# Fitting a helical minibinder to FliE

The second of the two tyrosines in FliE stands out: a broad aromatic ring on a helix, with a small alanine one turn back and a lysine next door. FliE, the target here, is a flagellar hook-basal body complex protein from a Gammaproteobacteria bacterium. The binder was an 88-residue miniprotein with two helices and an acidic tail.

Target sequence: MSGDFSIGGVANQLGVQLGEEKDALGDMVKNYDADDPMAAFNLEMEASKYKAEMSMMAALVKDLSDVQQQIIQKV

Starting binder: SSAKDEFNEIIIKIIEVIIDILFKIASSLVDLIIDLLKKAAKGDDDDDDDDIKDTITTILDIISANIKAMLALLDAIDELDDDEEDDD

Predicted structure:
Amino acid sequence: MSGDFSIGGVANQLGVQLGEEKDALGDMVKNYDADDPMAAFNLEMEASKYKAEMSMMAALVKDLSDVQQQIIQKV
Amino acid sequence: SSAKDEFNEIIIKIIEVIIDILFKIASSLVDLIIDLLKKAAKGDDDDDDDDIKDTITTILDIISANIKAMLALLDAIDELDDDEEDDD
């Protein structure tokens, strides 16, 4: 079958991954030991990773949208 | 023959703007979480740590709403791109 390249398919998988990572982050926040500075540092690292993945999703959506717009604009 | 394509392009562009806004909001909220975690790690006051956890949890709920909105908008873009050749 033909391979599909869809703007929603790739970005949607990243969005689902971001939702799962948000749930994991929330669990870490509720359970972390506030007296343990390593626990806070681990949360900071996970939040930074989450931000990087959001940036990747935004860039991917922009790239796919640019490709779609070029296809639509061509006659 | 391209009136549908022009309308879909406008809708996709609007959806892109909304996704961009949602991403910027979510990114700023993650920056706020990082700042709050740094405050907790400095150990200024142990009682403040519980308030910081509640604040971070609230911010995560807002981020979750933004992610769900982005997923719904991505589905809308995918449906517009799919063209309805095999629509039921």

Nothing was measured at the bench; every structure and binding effect is a computational prediction. Each trial made its mutations in the incumbent, the best design up to that point, and was judged against it.

## Trial 1

After glycine was put in place of the binder's Ala41 and histidine in place of Asp88, it was predicted to bind more loosely. Neither the starting design nor the variant could be placed reliably on FliE, so contacts offered no explanation. Glycine generally destabilizes a helix, which may have mattered in the first helix, but the terminal residue changed too.

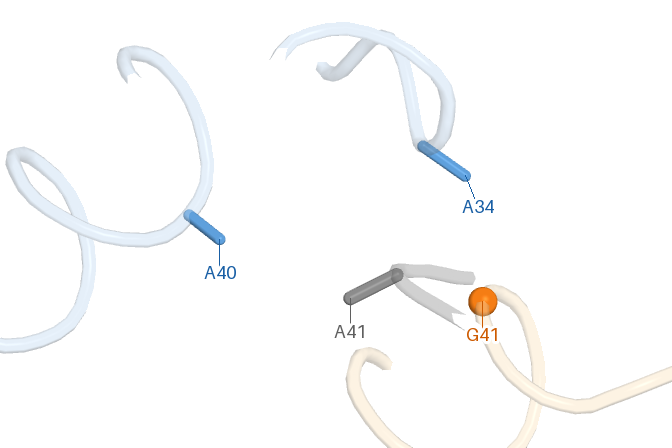
Glycine in place of binder Ala41, with target Ala34 and Ala40; in close-ups the old side chain is gray, the new one orange and the target's residues blue. The close-ups each come from a single predicted structure, whose polar contacts are dashed; the text counts only contacts that most of the models share.

## Trial 2

With tryptophan tried in place of Phe23 in the binder's first helix and valine in place of Ile77 in its second, binding dropped, according to the model. One hydrophobic side chain grew and another shrank, but with the docking still uncertain, neither could be blamed.

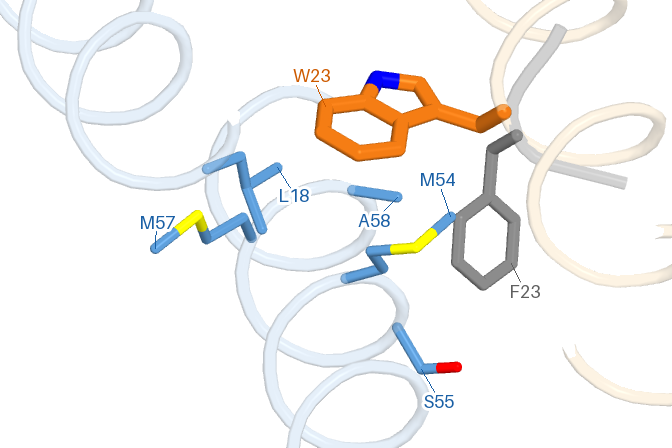
Tryptophan in place of binder Phe23, with target Leu18, Met54, Ser55, Met57 and Ala58.

## Trial 3

Compared with the incumbent, the binder carrying leucine in place of Glu85 showed essentially no change in predicted affinity. Removing a charge near the end of the second helix left its position on FliE unresolved, and the starting design stayed.

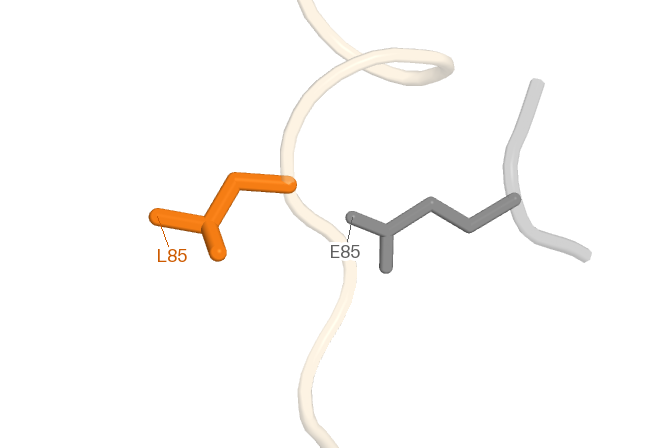
Leucine in place of binder Glu85, with the old binder laid onto the new pose and no target residue near enough to draw.

## Trial 4

For arginine in place of Ile67 and leucine in place of Asp78, computed binding was lower. The pair exchanged hydrophobic and charged character at separate points on the binder's second helix. There was again no trustworthy complex from which to read a cause.

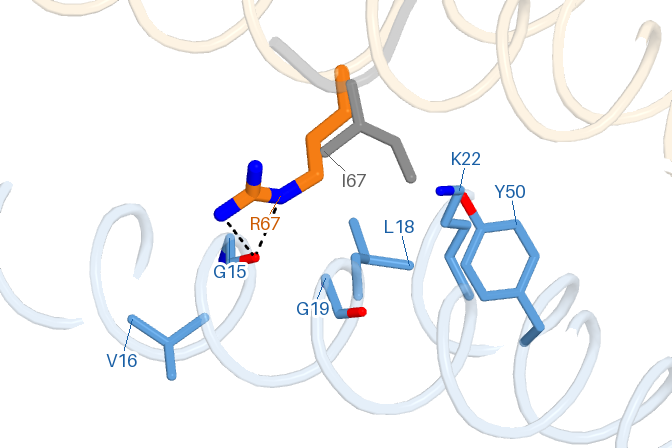
Arginine in place of binder Ile67, with target Gly15, Val16, Leu18, Gly19, Lys22 and Tyr50.

## Trial 5

After glutamine went in place of Glu9, methionine in place of Ile34 and valine in place of Ile67, the binder was expected to hold FliE more loosely. These were conservative mutations spread over both helices, and no dependable binding mode emerged to explain their cost.

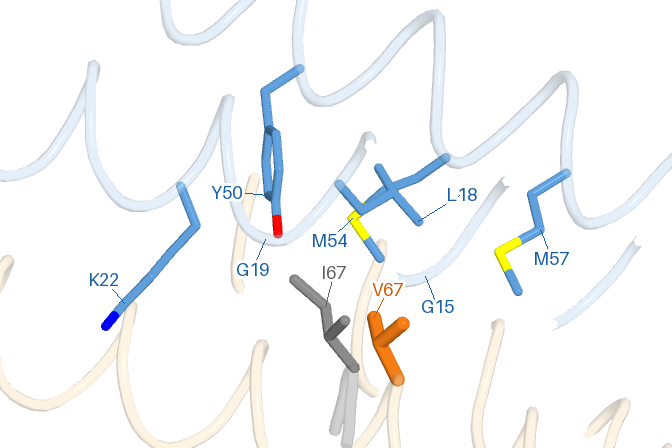
Valine in place of binder Ile67, with target residues including Leu18, Tyr50, Met54 and Met57.

## Trial 6

When valine was tried in place of both Leu71 and Asp81, modelled binding rose. The binder now settled into a credible pose, its second helix setting Val71 against the target's Ala11 and Val81 against the target's Ile72. A compact side chain may have let the helix sit closer, and an uncharged one would be easier to bury beside isoleucine. The effects were not separated, and both valines entered the new incumbent.

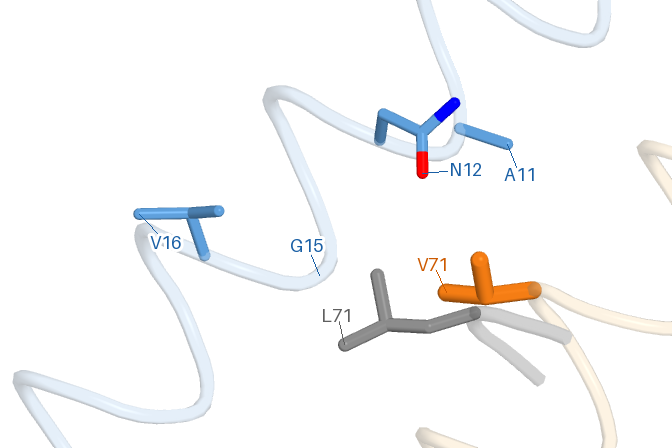
Valine in place of binder Leu71, with target Ala11, Asn12, Gly15 and Val16.

## Trial 7

Against the incumbent, the binder with isoleucine in place of Val30 and glycine in place of Asp49 showed a predicted loss of affinity. Val30, in the first helix, had rested on the target's Ala47, Tyr50 and Lys51. Asp49, in the second, had touched the target's Ala34 while lying near the like-charged Asp35. Whatever repulsion was relieved, the pose became uncertain again. Glycine may have loosened the helix, or isoleucine may have been the wrong shape for its site.

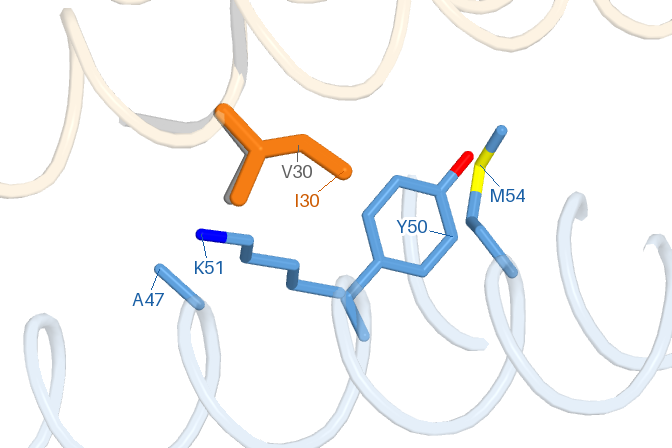
Isoleucine in place of binder Val30, with target Ala47, Tyr50, Lys51 and Met54.

## Trial 8

For asparagine in place of Lys38 and glutamate in place of Ile56, predicted binding was far lower. The binder's Lys38 had lain against the target's Glu44, and its Ile56 against the target's Val29; the variant had no reliable placement at all. Losing a positive charge beside an acid and putting a carboxylate on a hydrophobic patch were both plausible causes.

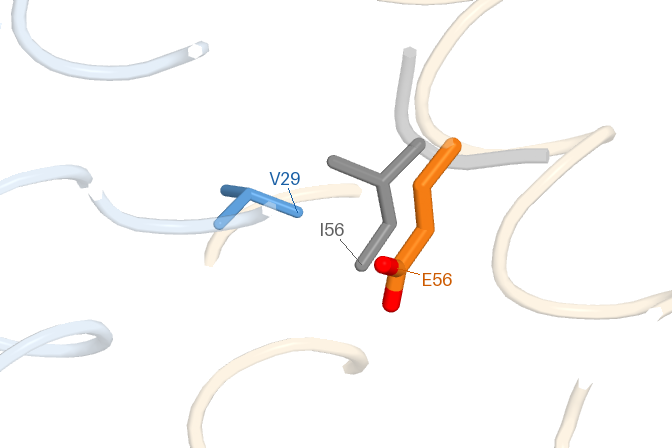
Glutamate in place of binder Ile56, with target Val29 and the variant laid onto the earlier design's pose.

## Trial 9

After aspartate was put in place of Ser27, leucine in place of Val30 and glycine in place of Ser64, the binder was predicted to bind tighter. In its first helix, Ser27 had only grazed the target's Lys51 and Met54, whereas Asp27 formed a salt bridge with Lys51. Leu30 gave up valine's contact with Ala47 but kept Tyr50 and Lys51 and reached Met54.

In the second helix, Gly64 merely brushed the target's Lys22, where serine had packed. The binder's Ile67 also gained Met54 and its Ala41 met Ala40, while its Leu37 left Tyr32. Charge pairing beside a better-covered methionine seemed a reasonable explanation, though no mutation was tested alone. All three were kept.

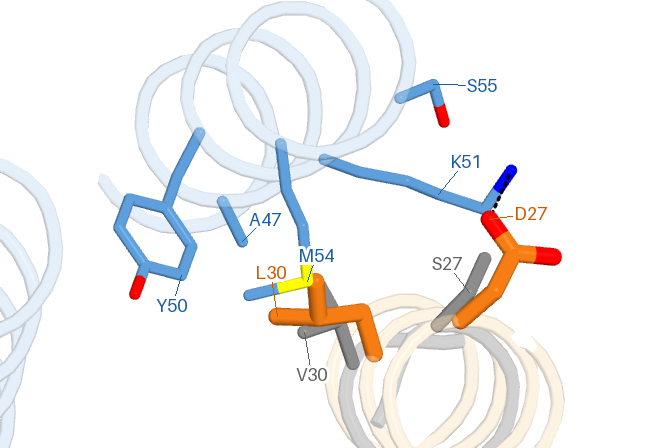
Leucine in place of binder Val30 and aspartate in place of Ser27, with target Ala47, Tyr50, Lys51, Met54 and Ser55.

## Trial 10

With valine tried in place of Phe23 and phenylalanine in place of Ala41, binding fell in the model. Val23 still touched the target's Ala58, and Phe41 spread beyond Ala40 to Tyr32, Ala34, Ala39 and Leu43. Despite this and some gains elsewhere, the binder's Leu30 lost Met54, Leu37 lost Glu44, and Lys53 lost its hydrogen bond to the backbone of the target's Tyr32. Moving bulk along the first helix may have shifted how it sat, so wider contact at one spot did not mean a better fit.

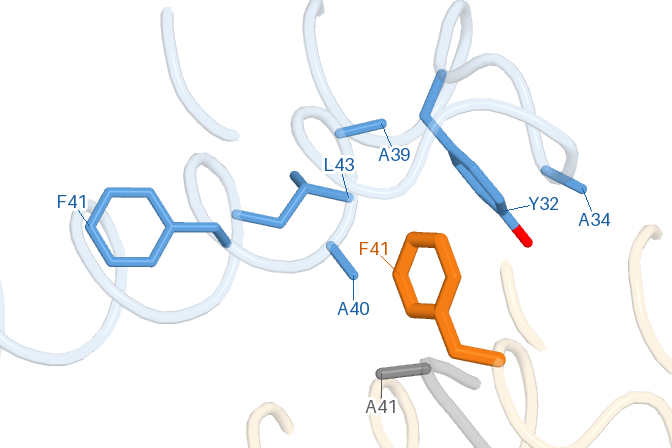
Phenylalanine in place of binder Ala41, with target Tyr32, Ala34, Ala39, Ala40, Phe41 and Leu43.

## Trial 11

Relative to the incumbent, the binder carrying aspartate in place of Glu16 and histidine in place of Asp88 showed a gain in computed affinity. Glu16, in the first helix, had hydrogen-bonded to the target's Ser65 but lay close to the target's Asp66. The shorter aspartate kept Ser65, added Gln69 and avoided that like-charge approach, while the binder's Phe23 picked up Met57 and Val61. Position 88 had no lasting contact before or after, so the visible chemistry pointed to Asp16 without isolating it. Both mutations were carried forward.

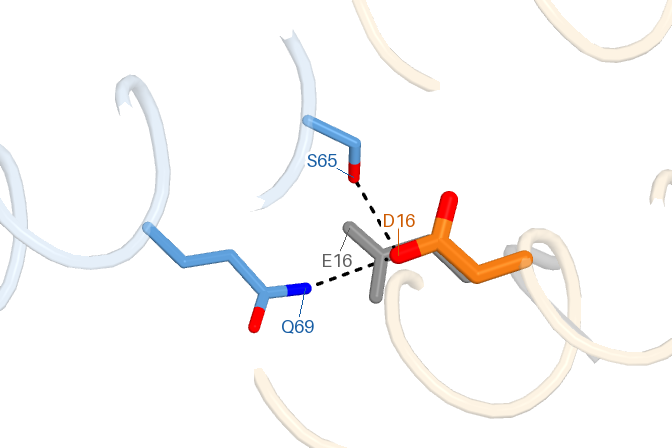
Aspartate in place of binder Glu16, with target Ser65 and Gln69.

## Trial 12

For tryptophan in place of Asp31 and tyrosine in place of Glu84, modelled binding was lower. Trp31 still lay on the target's Lys51 but could not make aspartate's salt bridge. Late in the second helix, Tyr84 kept glutamate's contact with the target's Ile72 and added a hydrogen bond to its backbone. The binder's Ile34 and Ile67 gained contacts, while Asp78 left the target's Ile7. The lost ion pair was the most natural suspect.

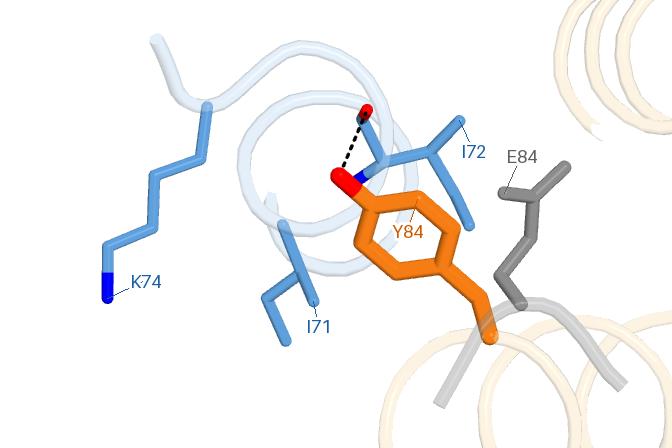
Tyrosine in place of binder Glu84, with target Ile71, Ile72 and Lys74.

## Trial 13

After asparagine went in place of Lys13 and tyrosine in place of Val71, the binder was predicted to bind less tightly. In the first helix, Asn13 hydrogen-bonded to the target's Gln69, which lysine had scarcely reached. Tyr71 extended from the target's Ala11 to Gly15, but the binder's Phe23 lost Met57 and its Lys53 no longer packed against Lys30. A large ring on this flat stretch may have propped the helices apart, consistent with the earlier gain when leucine became valine, though both trials included a second mutation.

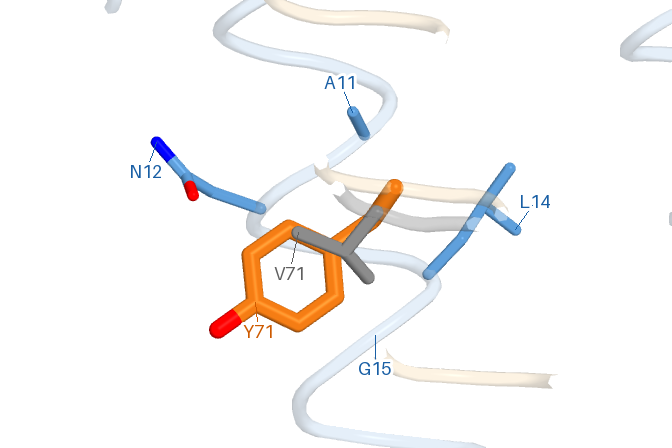
Tyrosine in place of binder Val71, with target Ala11, Asn12, Leu14 and Gly15.

## Trial 14

Leucine was tried again in place of Glu85, and predicted binding held about steady. Glutamate had made no persistent contact; Leu85 and the binder's His88 now touched the target's terminal Val75, while Phe23 lost Met57. Packing at this edge apparently bought little, and the mutation was not kept.

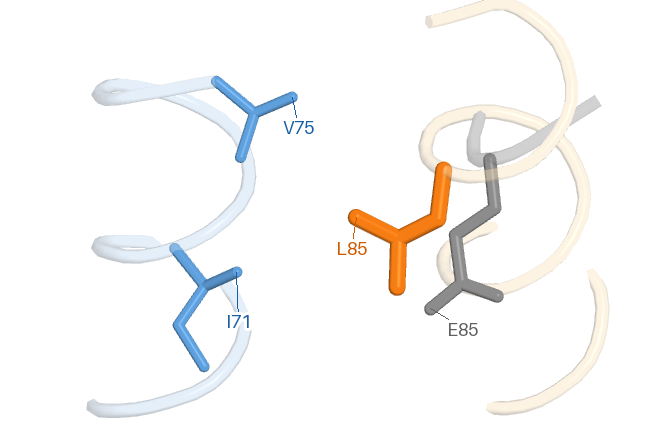
Leucine in place of binder Glu85, with target Ile71 and Val75.

## Trial 15

Compared with the incumbent, the binder with lysine in place of Asp78 showed a predicted gain in affinity, this time attributable to a single mutation. Both side chains lay against the target's Ile7. The binder's Ile34 gained Lys51, but Asp16 lost its bond to Gln69 and Leu74 left Ile7 and Val61, so the contacts alone did not explain the gain. Lysine's longer aliphatic stem may have suited isoleucine better, or its charge may have steadied the acidic end of the second helix. Lys78 was kept.

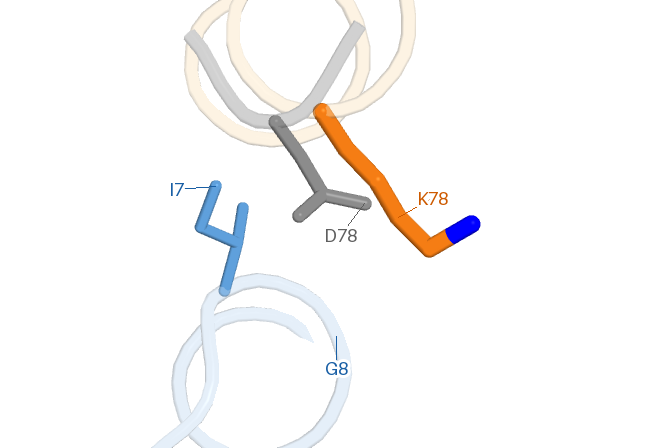
Lysine in place of binder Asp78, with target Ile7 and Gly8.

## Trial 16

For serine in place of Ile77 and aspartate in place of Lys78, computed binding was far lower. Ile77 had lightly touched the target's Ile7 and Gln68, serine held no steady contact, and position 78 slipped from Ile7 to Gly8. Although Leu74 and Val81 found new partners, the binder's Ile67, Met70 and Val71 all lost the target's Leu14, suggesting that the second helix had shifted. Undoing the lysine probably cost something, and Ile77 may have supported the binder's own packing.

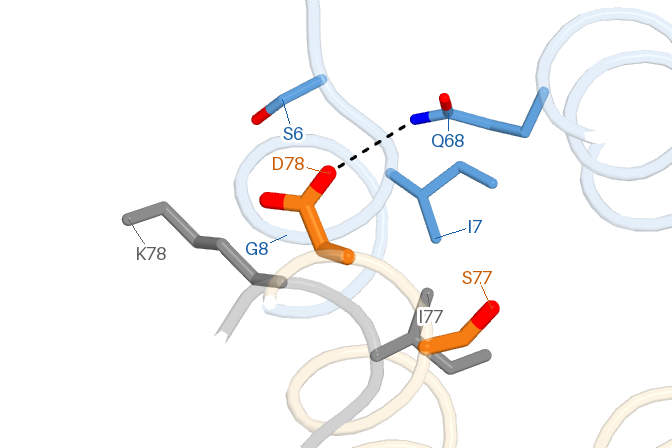
Aspartate in place of binder Lys78 and serine in place of Ile77, with target Ser6, Ile7, Gly8 and Gln68.

## What FliE wants from a binder

The best design came from trial 15, with a confidently modelled interface and far better predicted binding than the start. It carried the mutations to Asp16, Asp27, Leu30, Gly64, Val71, Lys78, Val81 and His88.

Final binder: SSAKDEFNEIIIKIIDVIIDILFKIADSLLDLIIDLLKKAAKGDDDDDDDDIKDTITTILDIIGANIKAMVALLDAIKELVDDEEDDH

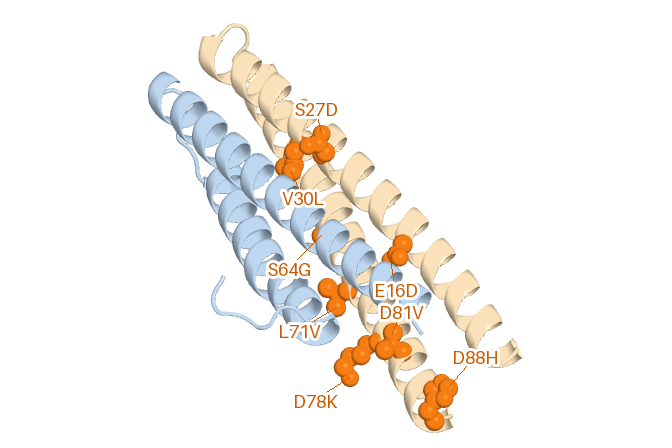
The final complex, with the target pale blue, the binder pale orange and side chains that differ from the start as orange spheres.

The predictions favored a hydrophobic core built around the target's Leu14 and Met54. The binder's Phe23 spanned both and reached Met57, Ala58 and Val61, while Leu30 covered Tyr50 and Met54. From the second helix, Ile67, Met70 and Val71 converged on Leu14, with Leu60 on Leu25 and Ile56 on Val29 continuing the nonpolar seam.

Around that core, they favored acids at binder positions 27 and 31 to pair with the target's Lys51, a short acid at 16 to bond with Ser65 while clearing Asp66, and lysine at 78 beside Ile7. The binder's Lys38 lay by Glu44, and its Lys53 bonded to the backbone of Lys30 and Tyr32.

They argued against aromatic bulk at binder positions 31, 41 and 71, an acid at 56 and a small polar residue at 77, although each verdict came from combined mutations. Leucine at 85 was neutral both times. Overall, the models favored close packing and matched charges over added contact at the edges.